# Minibinder mutations against a DUF2442 domain-containing protein from Hyphomicrobiales

Target sequence: MNAIKVDQAIALDGHRLQVRWSDGLEGVADFGAILAKPPYCQLTAESFADVRIEPYGHTIYWLAPDGSEIDVCPDVLRAMVDPDAAERIAAEERRWHETQAAAE

Starting binder: QVSAYDFEKAVKAIRRYVVDGRRNEGSHYRLLRKVRKAGRLDELREESVREFAFNPERAEEARREVDRIAAMTEAELDAQERQ

All structures and effects described here were computed, and none was confirmed by experiment.

## Arg82Gln

Arg82Gln was predicted to weaken binding to the target. In the binder's fifth helix, Arg82 had rested against target Tyr56 and made a backbone hydrogen bond to target Lys5. Glutamine stayed against Tyr56 and hydrogen-bonded to it, but the Lys5 bond disappeared, as did binder Asp78's contacts with Tyr56. Those losses probably outweighed the gains.

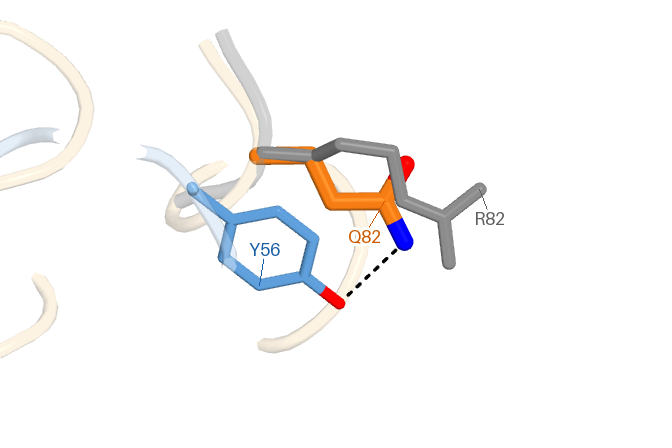
Binder Arg82Gln beside target Tyr56, with the old side chain gray, the new one orange and target residues blue. In every panel, a dashed line is a polar contact in that particular model; the description keeps to bonds found in a majority of the models.

## Arg30Ala

Taken alone, the Arg30Ala variant was expected to bind far less tightly than the best design so far. From the binder's second helix, Arg30 had formed salt bridges with target Glu54 and Asp71. Alanine has neither the reach nor the charge for these, and no reliable bound arrangement emerged.

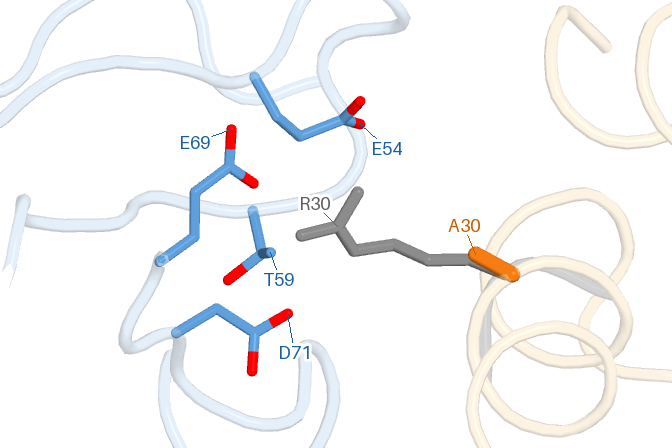
Arg30Ala laid onto the earlier design's pose, with target Glu54, Thr59, Glu69 and Asp71.

## Arg30Gln

Within the binder, Arg30Gln sharply decreased predicted affinity. Again the complex could not be modelled with confidence. Glutamine is longer than alanine and can hydrogen-bond, so the result suggested that a neutral polar group was not enough for this acidic patch.

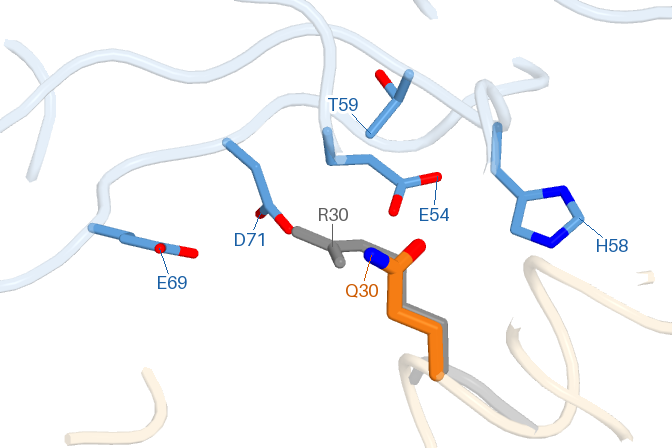
Arg30Gln laid onto the earlier design's pose, with target Glu54, His58, Thr59, Glu69 and Asp71.

## Lys12Arg + Asp20Leu + Arg82Tyr

What these mutations did was greatly reduce predicted binding. Binder Lys12 had paired with target Glu93, binder Asp20 had sat near the like-charged target Glu92, and binder Arg82 had contacted target Lys5 and Tyr56. The design had no dependable placement, so the loss could not be traced to one mutation.

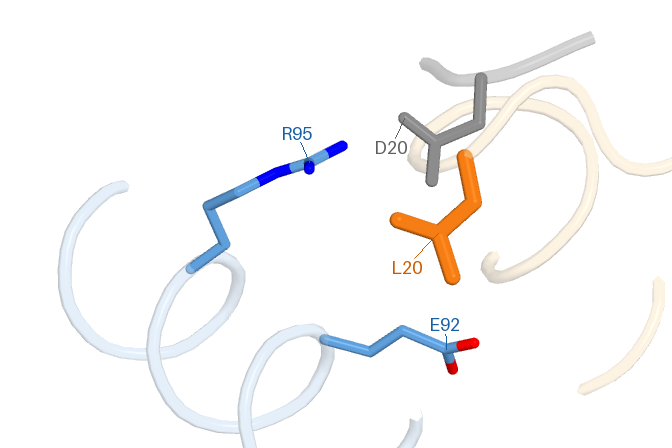
Binder Asp20Leu beside target Glu92 and Arg95.

## Glu81Gly

The consequence of Glu81Gly was much weaker predicted binding. Glycine removed a negative charge near target Glu54 and kept the backbone hydrogen bond to target His58. However, both binder position 81 and binder Asp78 stopped packing against target Tyr56. That packing, and perhaps the helix stability that glycine tends to undermine, seemed to matter more than the repulsion.

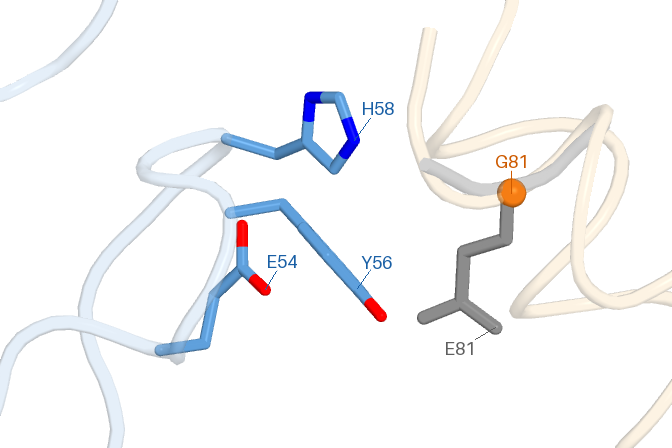
Binder Glu81Gly beside target Glu54, Tyr56 and His58.

## Ser27Phe

Ser27Phe was predicted to strengthen binding to the target. In the binder's second helix, serine had touched target His58 and Pro74. Phenylalanine gave up His58 but spread across Thr59, Asp71, Cys73 and Pro74, probably burying surface that serine was too small to cover. Salt bridges also appeared from binder Lys9 to target Asp71 and from binder Arg30 to target Glu69. This became the best design so far.

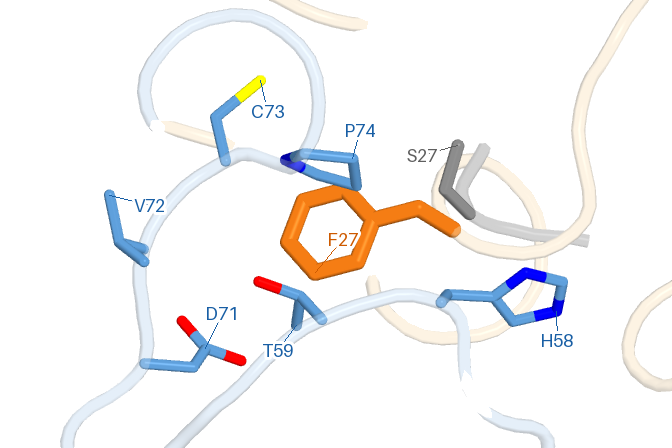
Binder Ser27Phe among target His58, Thr59, Asp71, Val72, Cys73 and Pro74.

## Lys9Gln

On its own, the Lys9Gln variant was expected to bind about as tightly as the best design so far. In the binder's first helix, Lys9 had made a salt bridge and a hydrogen bond with target Asp71, whereas glutamine only grazed target Cys73. Binder Arg16 also lost its salt bridges. The contacts did not explain why this cost so little, and the mutation was not kept at this stage.

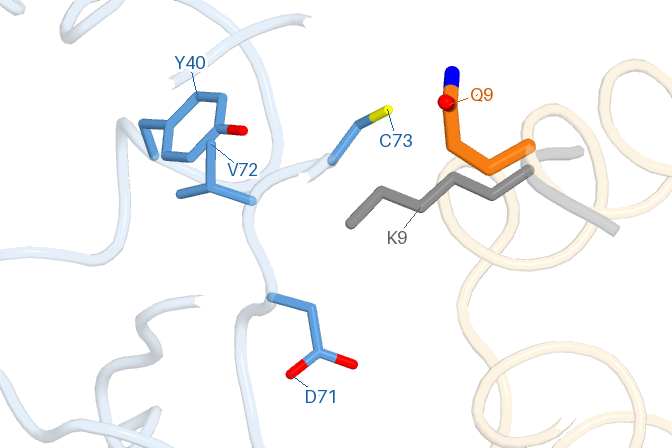
Binder Lys9Gln beside target Tyr40, Asp71, Val72 and Cys73.

## Tyr5His + Lys9Gln + Asp20Asn

Together, these mutations increased the binder's predicted affinity. Binder His5 kept tyrosine's contact with target Pro39 and added hydrogen bonds to the side chain and backbone of target Asp71, which binder Gln9 now hydrogen-bonded too. Binder Asn20 still lay against target Glu92, without aspartate's repulsion but also without its salt bridge to target Arg95.

Neutral hydrogen-bond donors plausibly suited these acidic surroundings, though no single mutation could be credited. All three were carried forward with Phe27 as the best design so far.

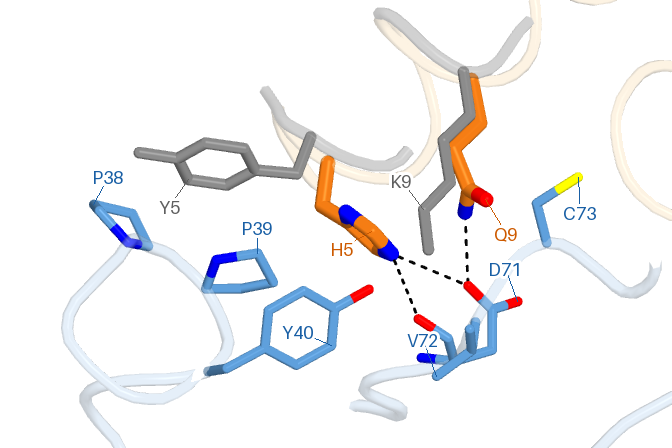
Binder Tyr5His and Lys9Gln beside target Pro39, Tyr40, Asp71 and Cys73.

## His5Tyr + Asn20Ser + Phe27Ser

This combination greatly reduced predicted binding. The binder shifted: its Tyr5 lacked histidine's bonds to target Asp71, its Ser20 left target Glu92, and its Ser27 touched only target His58 and Pro74. Reversing two earlier mutations probably contributed, but the three effects could not be separated.

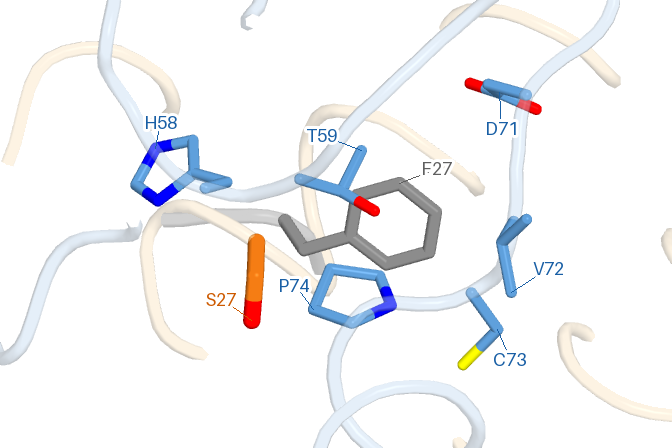
Binder Phe27Ser among target His58, Thr59, Asp71, Cys73 and Pro74.

## Glu25Thr

The predicted consequence of Glu25Thr was weakened binding. Neither side chain at this binder loop position kept a stable contact with the target, and the small changes elsewhere did not account for the decline.

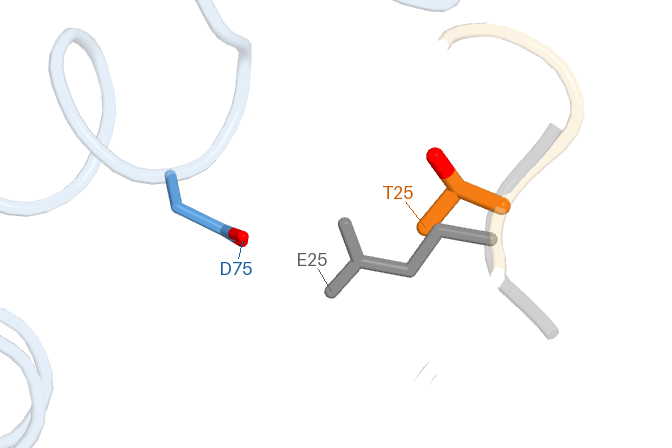
Binder Glu25Thr with target Asp75.

## Arg16Phe + Phe27His + Phe54Ser

These mutations were predicted to weaken binding to the target. Binder Phe16 lay against target Glu92 but could not reproduce arginine's salt bridges to Asp75 and Glu92. Binder His27 lost target Cys73 while gaining hydrogen bonds to target Glu54 and Asp71. In a binder loop, Ser54 gave up phenylalanine's contacts with target Trp96, Thr99, Gln100 and Ala103. The new polar bonds apparently did not offset the combined losses.

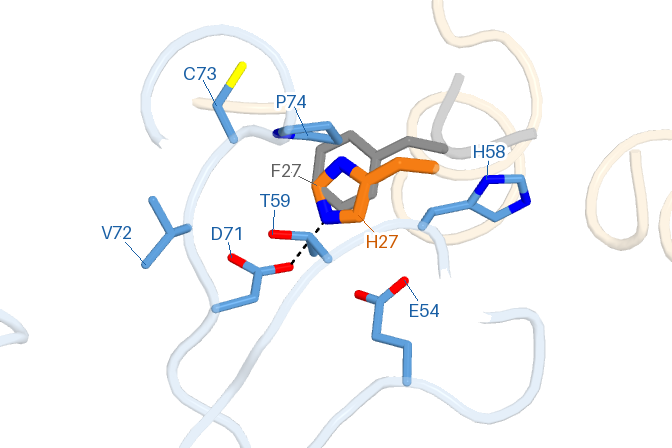
Binder Phe27His among target Glu54, His58, Thr59, Asp71, Cys73 and Pro74.

## Arg15Gln + Phe27Leu + Phe54Tyr

This variant was expected to bind far less tightly than the best design so far. Binder Arg15 and Phe54 had both leaned on target Trp96, while binder Phe27 had covered the patch around target Pro74. Altering both regions at once may have been too disruptive, but without a trustworthy complex the cause remained open.

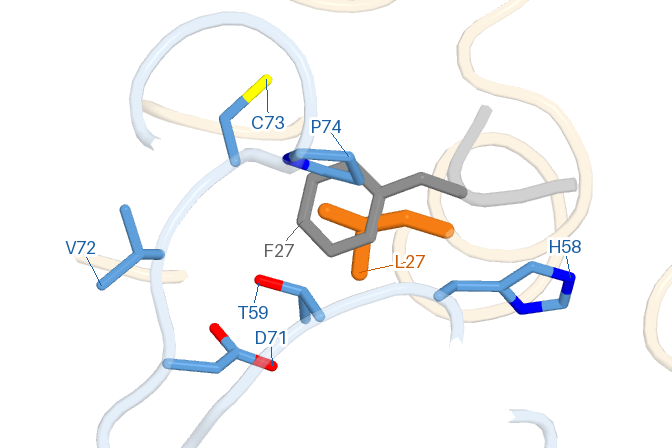
Binder Phe27Leu among target His58, Thr59, Asp71, Cys73 and Pro74.

## Glu25Arg + Arg30Met + Gln83Leu

Within the binder, these mutations sharply decreased predicted affinity. None of the new side chains held a lasting target contact, whereas Arg30 had bridged target Glu54 and Glu69. The binder moved, and its Phe54 left target Trp96, Thr99 and Gln100. Losing Arg30 was a likely cause, since binder Glu25 and Gln83 had made little contact, but it was not isolated here.

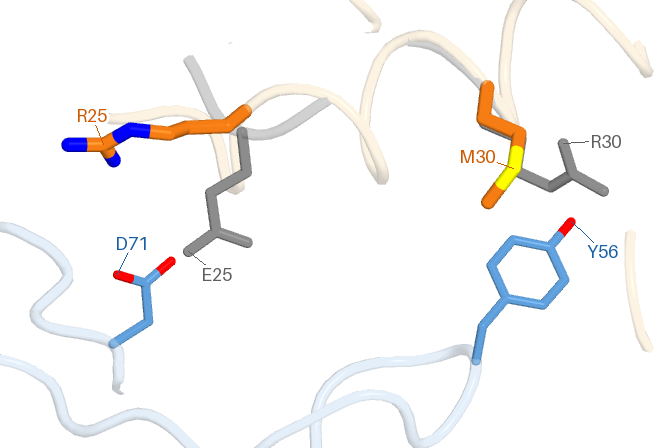
Arg30Met and Glu25Arg with target Tyr56 and Asp71, the old binder laid onto the new pose.

## Glu25His + Arg30Lys + Phe52Tyr

The effect of this set was to reduce predicted binding greatly. No convincing complex emerged. Lysine retained the charge at binder position 30, so arginine's longer reach and forked tip may have mattered too. However, the loop mutation at binder position 25, or the added hydroxyl where binder Phe52 had met target Trp96, could also have been responsible.

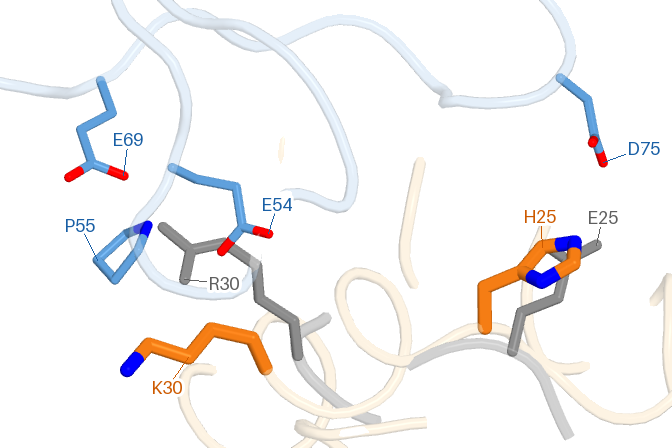
Arg30Lys and Glu25His laid onto the earlier design's pose, with target Glu54, Pro55, Glu69 and Asp75.

## Arg15Leu + Val19Met + Arg82Pro

The consequence of these mutations was far weaker predicted binding. Binder Arg15 and Val19 had both met target Trp96, and binder Arg82 had contacted target Lys5 and Tyr56. Methionine might have crowded the tryptophan, or proline distorted the fifth helix, but the binder's position was too uncertain to tell.

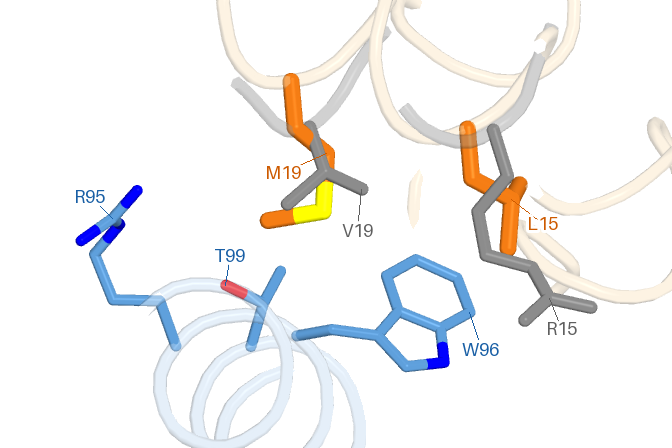
Binder Val19Met and Arg15Leu beside target Arg95, Trp96 and Thr99.

## Asn24Asp

Asn24Asp was predicted to weaken binding to the target. In a binder loop, Asn24 had made no consistent target contact. Aspartate placed a negative charge near target Asp75, making repulsion the likely explanation.

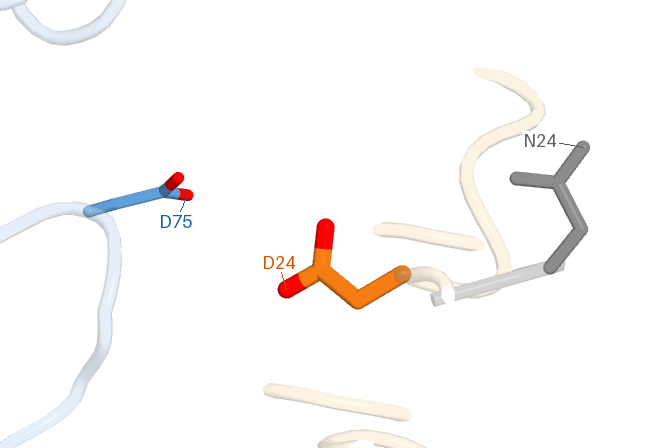
Asn24Asp with target Asp75, the old binder laid onto the new pose.

## Arg16Lys

Taken alone, the Arg16Lys variant was expected to bind far less tightly than the best design so far. Binder Arg16 had bridged target Asp75 and Glu92, whereas lysine reached only Asp75. Binder Val19 also lost target Arg95, binder Asn20 lost target Glu92, and binder Arg30 lost its salt bridge to target Glu54. This wider loosening may have mattered, because the Lys9Gln design had lost both Arg16 bridges at little cost and the Arg16Phe combination had suffered less.

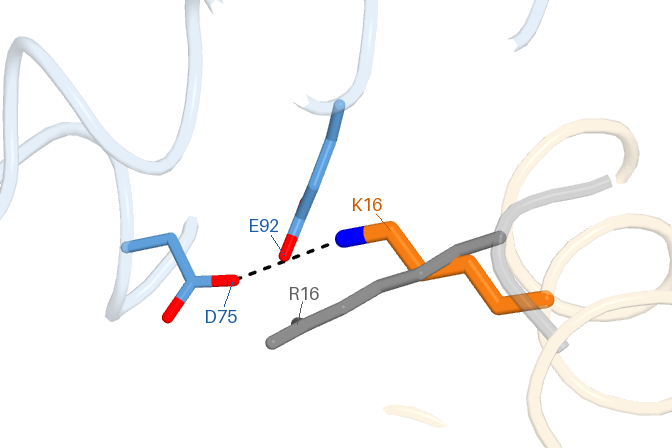
Binder Arg16Lys beside target Asp75 and Glu92.

## The best design and what the predictions favored

The best design overall carried Tyr5His + Lys9Gln + Asp20Asn + Ser27Phe. It had a confidently modelled interface and was predicted to bind far better than the starting binder.

Final sequence: QVSAHDFEQAVKAIRRYVVNGRRNEGFHYRLLRKVRKAGRLDELREESVREFAFNPERAEEARREVDRIAAMTEAELDAQERQ

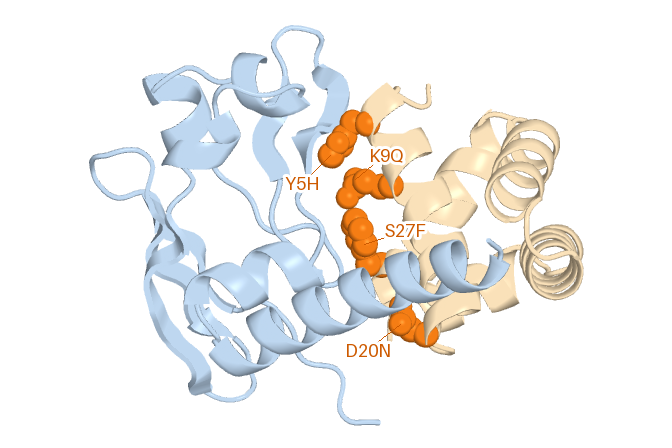
The whole final complex, with the target pale blue, the binder pale orange and side chains differing from the start as orange spheres.

The predictions favored arginine at binder position 30, facing target Glu54 and Glu69, and at position 16, between target Asp75 and Glu92. At binder position 27 they favored phenylalanine, covering target Thr59, Asp71, Cys73 and Pro74. As a group, binder His5 and Gln9 suited target Asp71, with neutral Asn20 beside target Glu92.

Two target aromatics supported the rest of the modelled interface. Trp96 was surrounded by binder Arg15, Val19, Glu51, Phe52 and Phe54, a cluster that seemed worth preserving, although its members were never mutated singly. Tyr56 was held by binder Asp78, Glu81 and Arg82, where side chains long enough to pack appeared useful.

The predictions argued against replacing Arg16 or Arg30, even with lysine at 16, and against glycine at binder position 81, glutamine at 82, threonine at 25, or an added acid at 24 near target Asp75.